The target is a DUF5659 domain-containing protein from Candidatus Roizmanbacteria.

Target sequence: MENTYRTKDLASAAMLIVKGHPMLQMEREAEICFFIFSSEQECERLSDQFFFGEVLVNARDYYEAMNRLKNKIFSYISYGKSHENTHIKQ

Starting nanobody, numbered sequentially along the chain: QVQLQESGGGLVQAGGSLRLSCTASGRTSILGAMGWFRQAPGKEREFVATVNLRDGKTDYADSVKGRFTISRDNAKNTVYLQMNSLKPEDTAVYYCAASIMVYVRSEGDFDYWGQGTQVTVSS

A model of the two together, with the target as the first chain:
């Protein structure tokens, strides 16, 4: 639990989901949404590989994951604007 | 790209049991959790139960804890809600829901929804 991977990079988050690392939750800090995953070391390694263009994913799964993440960002932004401060926690 | 289909609803007497099923189809490999919500007439949709599809951990609303059990069959992309000791206040439309996240509880955490199945508990 304490070894979480945190990223604001949408493309990396979508890749991690498709590679079998489901997202634990999102956290909002001001106007930035962070995506939280378990297995910090493995997620960091995969994200590094992804940066260098070394990760293969199913394209249709990746597209769906990207769309879901974009929708969640929109929801978090709308909620935050409505309340002026974010307190979205699990 | 993900579709959810509920089944198993119906009419049952108080104290009875009912089992709901929900099957996911489409791009299910990206799902982290599935669960159930319910909505009684004139009320807001409320959380019932969720299961983490990766490790099987479950969570329940206080009003159903000890009476309802959520379970999964990942090979069939199906979750079940076993409802025991049913009460008239359990009467509602039950909705299956799925999320790409695993720490989920509120309605906004879920990305996909089924059409709902009616559960009616008569006294």

All structures and binding effects described here came from computation, not experiment.

The first design changed the binder's Ser99 to Ala in CDR3, where the serine only grazed target Lys72. Predicted affinity was essentially unchanged. Alanine made no lasting contact, suggesting that the hydroxyl had contributed little. The starting nanobody remained the current lead.

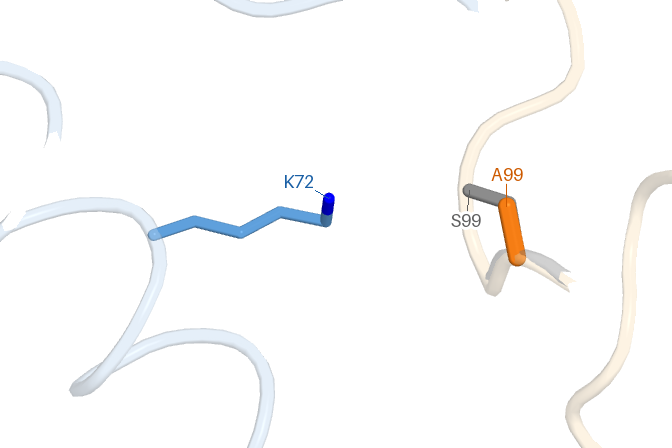
Ser99 to Ala beside target Lys72, with the old side chain gray, the new one orange and target residues blue. Throughout, dashed lines are the polar contacts of just the one model drawn; the discussion ignores those that don't recur across predictions.

The next design combined Ile30 to Ser in CDR1 with Asp55 to Ser in CDR2. Ile30 had packed against the target's helical Ile17, Glu64 and Ala65, while Asp55 had no stable partner. Predicted affinity decreased. The binder shifted, and Ser30 reached only Ile17. Lost hydrophobic bulk was the likelier cause, though neither change was tested alone.

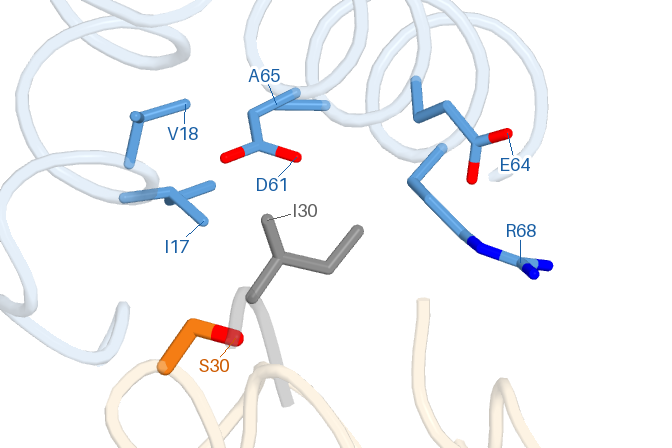
Ile30 to Ser near target Ile17, Glu64 and Ala65.

In CDR3, Ser99 to Ala was then joined by Ile100 to Phe, Tyr103 to Phe and Asp109 to Glu. Ile100 had rested on target Arg68, Leu69 and Lys72. Tyr103 had packed on the target's strand residues Leu24 and Gln25, pairing backbones with Leu24, and Asp109 had made a backbone hydrogen bond to Lys72. Predicted affinity fell sharply, and no reliable binding arrangement emerged to show why.

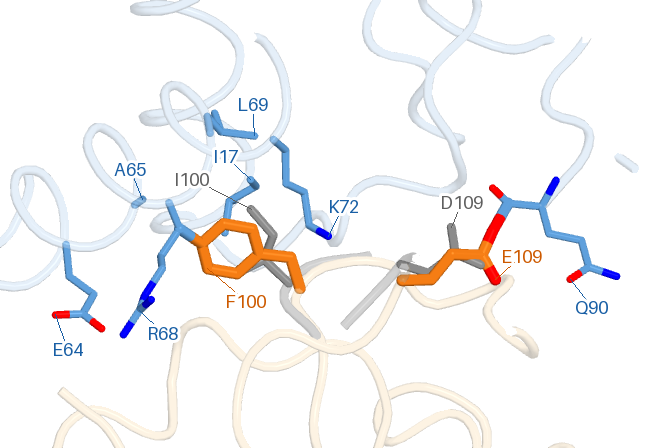
Ile100 to Phe and Asp109 to Glu near target Arg68, Leu69 and Lys72.

Another design paired Tyr103 to Phe, against the target strand, with Phe110 to Tyr, which only brushed target Lys72. Predicted affinity held steady, and the current lead was kept. Phe103 still packed on target Leu24, though without the backbone bond or the Gln25 contact, and Tyr110 stayed peripheral. The hydroxyl at 103 appeared dispensable.

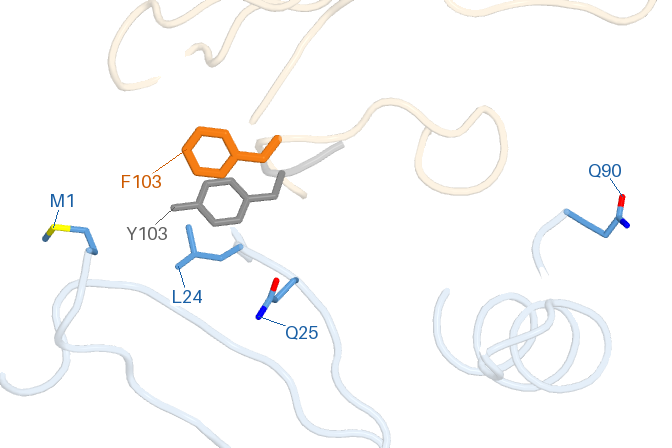
Tyr103 to Phe beside target Leu24 and Gln25.

Val104 to His altered a CDR3 residue with no persistent target contact. The result was a decrease in predicted affinity. His104 hydrogen-bonded to the backbone of target Leu24 and packed on Gln25, while binder Tyr103 lost those same interactions. The histidine seemed to have displaced its neighbor rather than added to it.

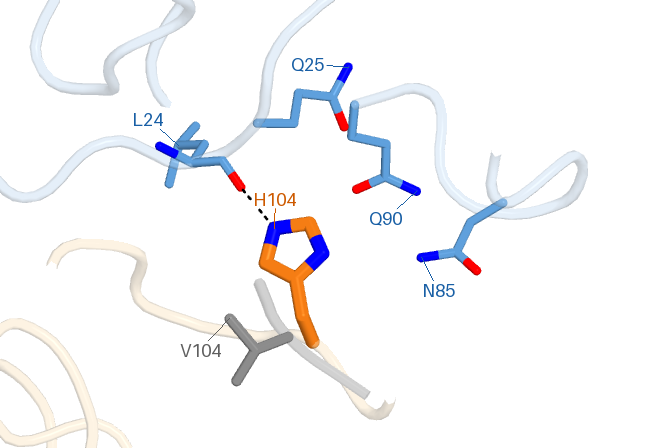
Val104 to His near target Leu24 and Gln25.

Ile100 to Leu and Tyr103 to Phe were next combined with Asp111 to Asn and Tyr112 to Phe. The latter two CDR3 residues had both packed on target Arg68, with Asp111 forming a salt bridge to Lys72 and Tyr112 a hydrogen bond to Glu64. Predicted affinity dropped steeply, and the binder could not be placed with confidence. Since Phe103 had been tolerated, suspicion fell on the altered shape at 100 or the lost polar interactions.

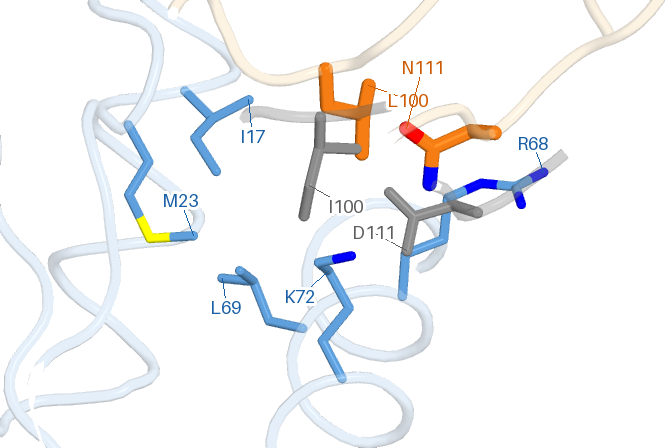
Ile100 to Leu and Asp111 to Asn near target Arg68, Leu69 and Lys72.

Ile30 to Asp and Tyr103 to Trp changed residues that had packed on the target's helices and strand, respectively. This design decreased predicted affinity. Trp103 preserved the tyrosine's contacts, but the binder shifted and Asp30 traded its packing for a salt bridge to target Arg68. An exposed ion pair may have been a poor substitute for nonpolar contact.

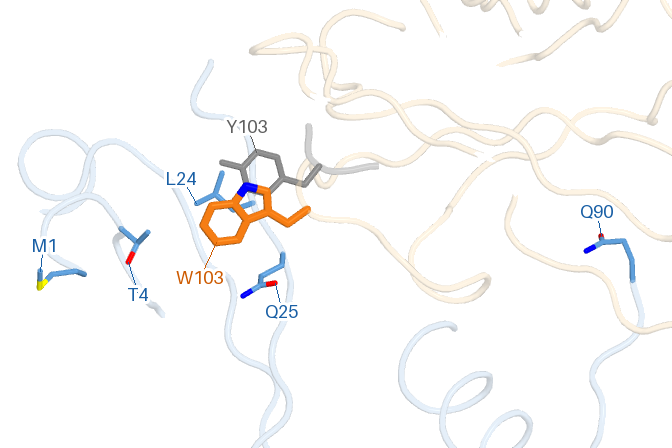
Tyr103 to Trp beside target Leu24 and Gln25.

The following design carried Ile100 to Ser, Val104 to Leu, Asp109 to Lys and Tyr112 to Trp. Apart from Val104, each original residue had touched target Arg68 or Lys72. A large decrease in predicted affinity followed, with no dependable model of the complex. Removing hydrophobic bulk and placing a positive charge near these basic residues were both plausible causes.

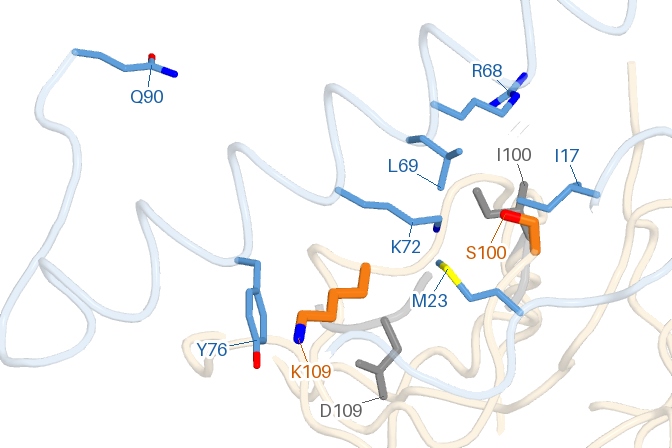
Ile100 to Ser and Asp109 to Lys near target Arg68, Leu69 and Lys72.

Ser29 to Phe replaced a CDR1 residue that had hydrogen-bonded to target Asp61. Predicted affinity increased, and this design became the current lead. The ring packed on target Ile17, Val18 and Asp61, and binder Val102 gained a backbone bond to target Leu24. Covering the hydrophobic patch probably repaid more than the serine's hydrogen bond had been worth.

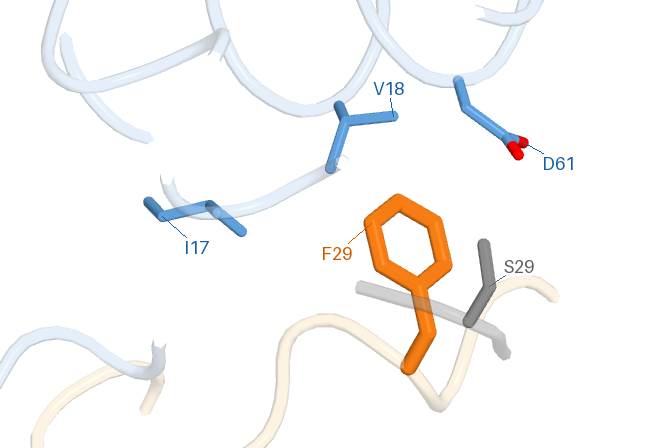
Ser29 to Phe beside target Ile17, Val18 and Asp61.

On this background, Tyr103 to Asp changed the residue lying along target Leu24 and Gln25. Predicted affinity decreased greatly. Asp103 held no steady contact, and even binder Phe29 lost its packing on target Ile17. A short, charged side chain was presumably unable to cover the leucine as a ring had.

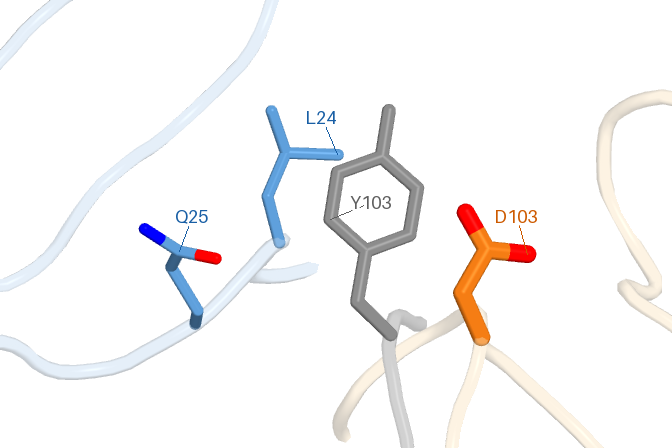
Tyr103 to Asp beside target Leu24 and Gln25.

Arg27 to Gln in CDR1 was tested with Met101 to Leu in CDR3. Arg27 had packed on target Arg60 and Glu64 and formed a salt bridge with Asp61, while Met101 had touched target Met23, Gln25 and Lys72. Predicted affinity rose, and both changes entered the current lead. In a shifted arrangement, Gln27 touched only Glu64, Leu101 kept the methionine's partners, and binder Arg54 gained a salt bridge to target Glu2. Relief of repulsion from Arg60 may have helped, as may leucine's lower flexibility.

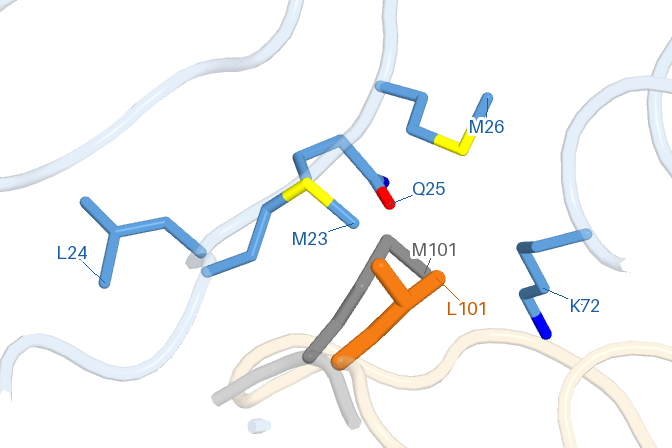
Met101 to Leu near target Met23, Gln25 and Lys72.

Tyr112 to Gly removed a ring that had lain against target Arg68. Predicted affinity went down. Glycine made no stable contact, suggesting that the ring had usefully covered the arginine, although added backbone flexibility could also have mattered.

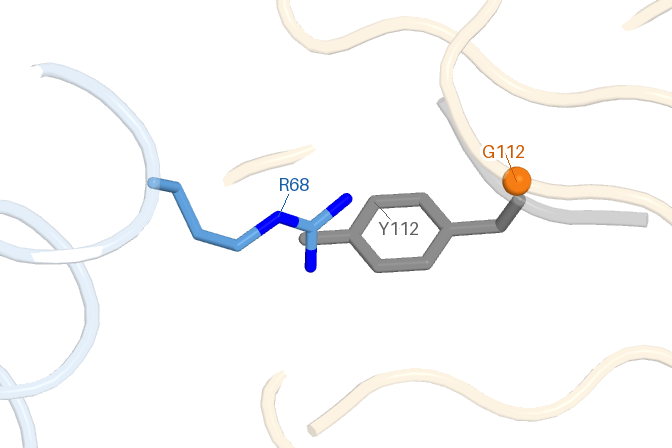
Tyr112 to Gly beside target Arg68.

The next changes were Gln27 to Asp, Leu31 to Ile, Asp111 to Leu and Tyr112 to His. Gln27 had touched target Glu64, and Leu31 had skimmed Pro22. In the current lead, Asp111 formed salt bridges with target Arg68 and Lys72, and Tyr112 packed on Arg68. Together the changes decreased predicted affinity. Asp27 paired with target Arg60 but sat near the acidic Asp61 and Glu64, Leu111 gave up both salt bridges, and His112 scarcely reached Arg68. Any of these could have contributed.

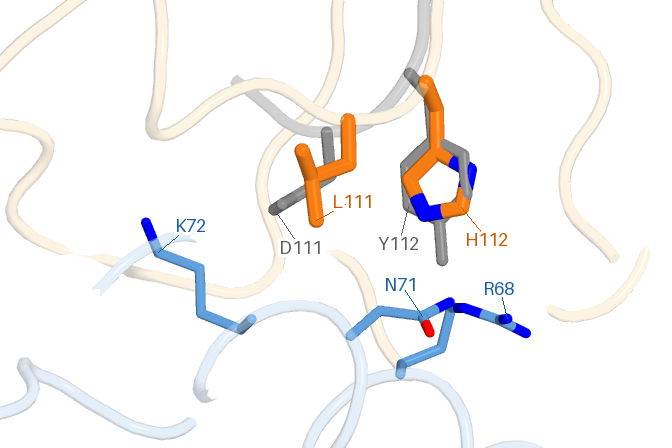
Asp111 to Leu and Tyr112 to His near target Arg68, Asn71 and Lys72.

Ile30 to Leu, Asn52 to Gln, Ser106 to Glu and Gly108 to Val spanned all three CDRs. Ile30 had been packing on target Ile17 and Arg68, Gly108 had grazed Lys72, and the other two had no steady partners. Predicted affinity increased, so all four passed into the current lead. The binder shifted, with Leu30 on target Ala65 and Gln52 still free. Glu106 hydrogen-bonded to target Tyr79, while Val108 packed on Ser75, Tyr76 and Tyr79 and made a backbone bond to Lys72. Binder Leu101 and Asp109 also reached Tyr76. Wider coverage of this helix was a likely explanation, though no single change could be credited.

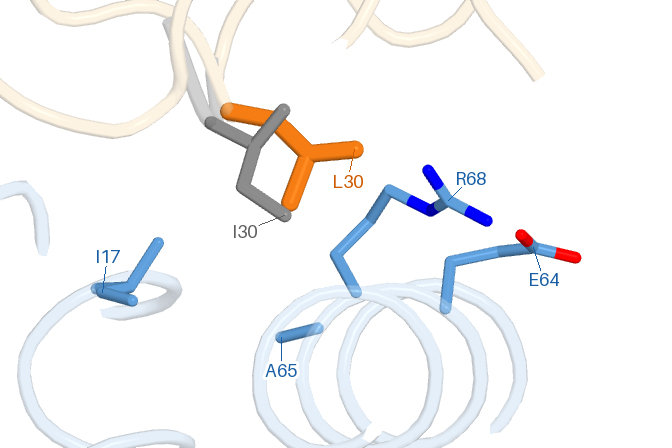
Ile30 to Leu near target Ile17, Ala65 and Arg68.

Glu106 to Lys and Asp109 to Gly replaced the acids that had hydrogen-bonded to target Tyr79 and Tyr76. This lowered predicted affinity. Both bonds disappeared, Lys106 barely reached target Lys89 and Gln90, and binder Val108 lost part of its hold. The carboxylates had probably helped seat the loop on the tyrosines.

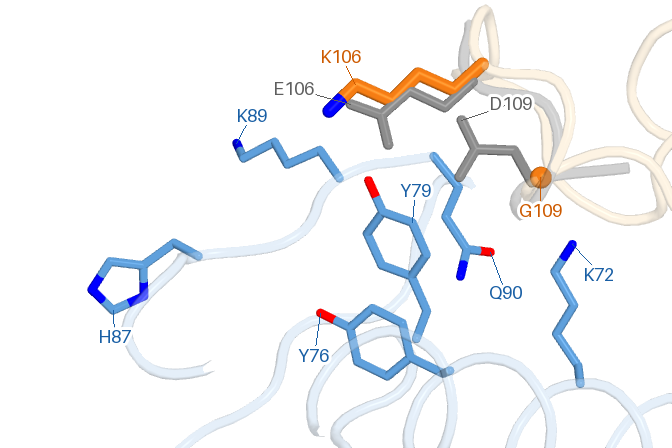
Glu106 to Lys and Asp109 to Gly near target Lys72, Tyr76 and Tyr79.

Leu101 to Ile was paired with Tyr103 to Phe. The leucine had packed on target Met23, Gln25 and Tyr76, and the tyrosine on Leu24 and Gln25. Predicted affinity stayed about level, leaving the current lead in place. Phe103 kept the tyrosine's contacts, while Ile101 touched only Gln25. Small packing gains elsewhere may have compensated.

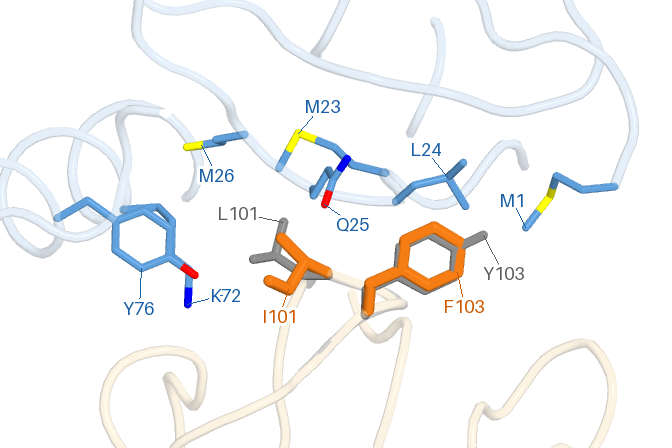
Leu101 to Ile and Tyr103 to Phe near target Met23, Leu24 and Gln25.

Another CDR3 design combined Ile100 to Ala, Leu101 to Arg, Val108 to Leu and Asp109 to Ser. Between them, the original residues had contacted the target helix from Arg68 to Tyr79, along with Met23 and Gln25. Predicted affinity decreased steeply, and no trustworthy placement was found. Shrinking one hydrophobic residue and charging its neighbor may have disrupted the center of the interface.

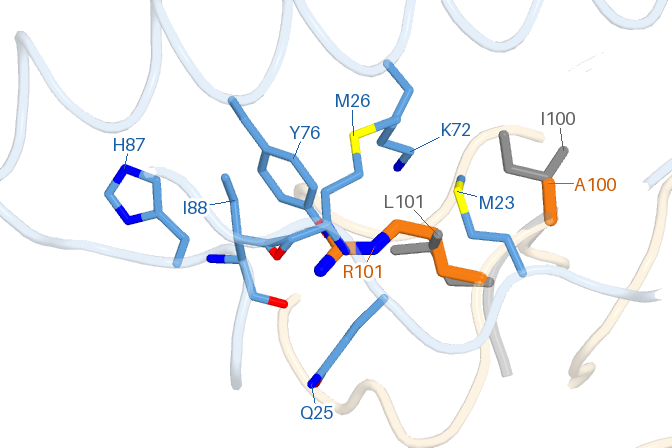
Leu101 to Arg and Ile100 to Ala, overlaid on the earlier design's pose, near target Met23, Gln25, Lys72 and Tyr76.

Leu30 to Thr, Tyr103 to Asp, Val104 to Pro and Phe110 to Gly came next. Leu30 had touched target Ala65 and Tyr103 the strand, while the other two had made little or no contact. The loss in predicted affinity was large. The binder shifted, Thr30 lost contact, and Pro104 made a backbone bond to target Gln90. Asp103 retained its backbone bond but no packing, and its earlier effect alone made it a likely contributor.

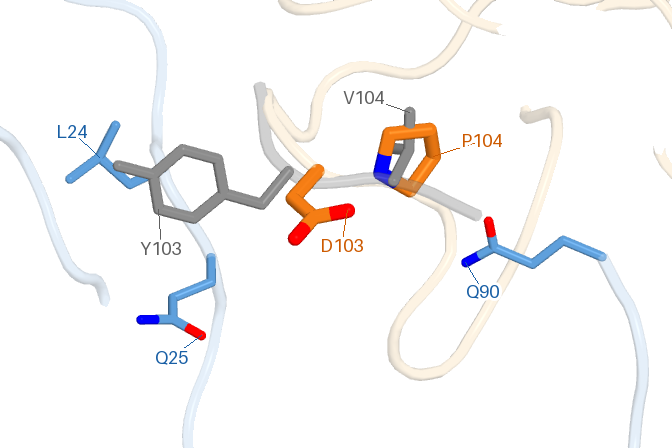
Tyr103 to Asp and Val104 to Pro near target Leu24, Gln25 and Gln90.

Tyr103 to Leu put an aliphatic side chain where the ring had met target Leu24 and Gln25. Predicted affinity hardly moved, and the current lead stood. Leu103 kept both the backbone bond and the packing with Leu24, implying that nonpolar bulk mattered more than aromaticity.

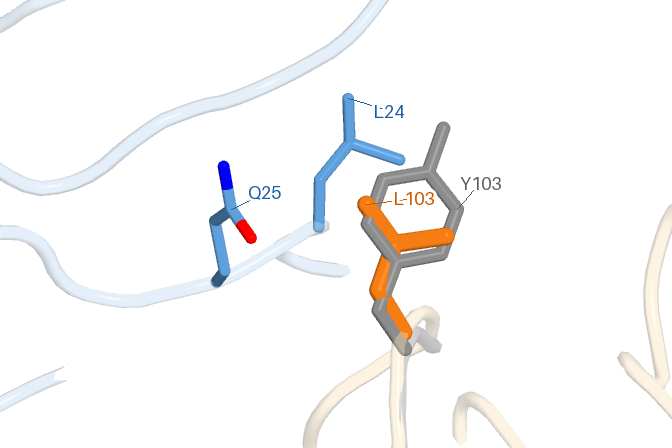
Tyr103 to Leu beside target Leu24 and Gln25.

The best design overall carried Arg27 to Gln, Ser29 to Phe, Ile30 to Leu, Asn52 to Gln, Met101 to Leu, Ser106 to Glu and Gly108 to Val. Its predicted affinity was far higher than that of the starting nanobody, and its interface was modelled with confidence.

Final sequence: QVQLQESGGGLVQAGGSLRLSCTASGQTFLLGAMGWFRQAPGKEREFVATVQLRDGKTDYADSVKGRFTISRDNAKNTVYLQMNSLKPEDTAVYYCAASILVYVREEVDFDYWGQGTQVTVSS

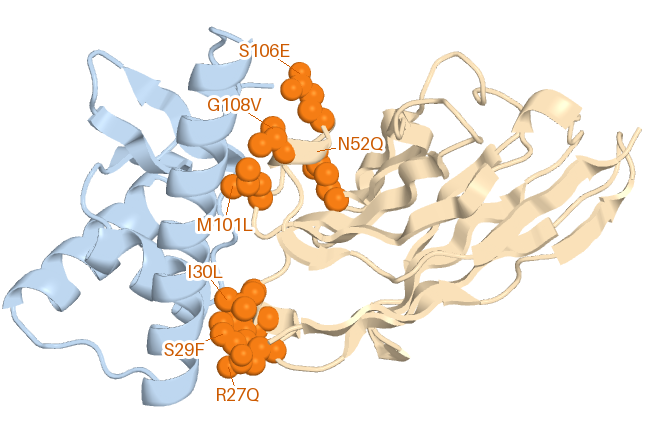
The final complex, with the target pale blue, the binder pale orange and side chains that differ from the start as orange spheres.

For this target, the predictions favor hydrophobic coverage of three neighboring surfaces. In CDR1, they favor Phe29 over target Ile17 and Val18, with an aliphatic residue at 30 and, less certainly, a neutral one at 27. Along target Met23 to Gln25, they favor nonpolar residues at binder positions 101 to 103 and backbone pairing through 102 and 103, with Tyr, Phe or Leu all serving at 103. On the target helix from Arg68 to Tyr79, they favor Ile100, Val108 and Tyr112 for packing, supported by acids at 106, 109 and 111 that meet Tyr79, Tyr76 and Lys72, respectively. Much of the evidence for that helix came from combined changes.

The clearest things to avoid are Asp at binder position 103, His at 104 and Gly at 112, each of which decreased predicted affinity alone. Polar residues at 30 and any replacement of Ile100 also warrant caution, since every design containing one fared worse, although always alongside other changes.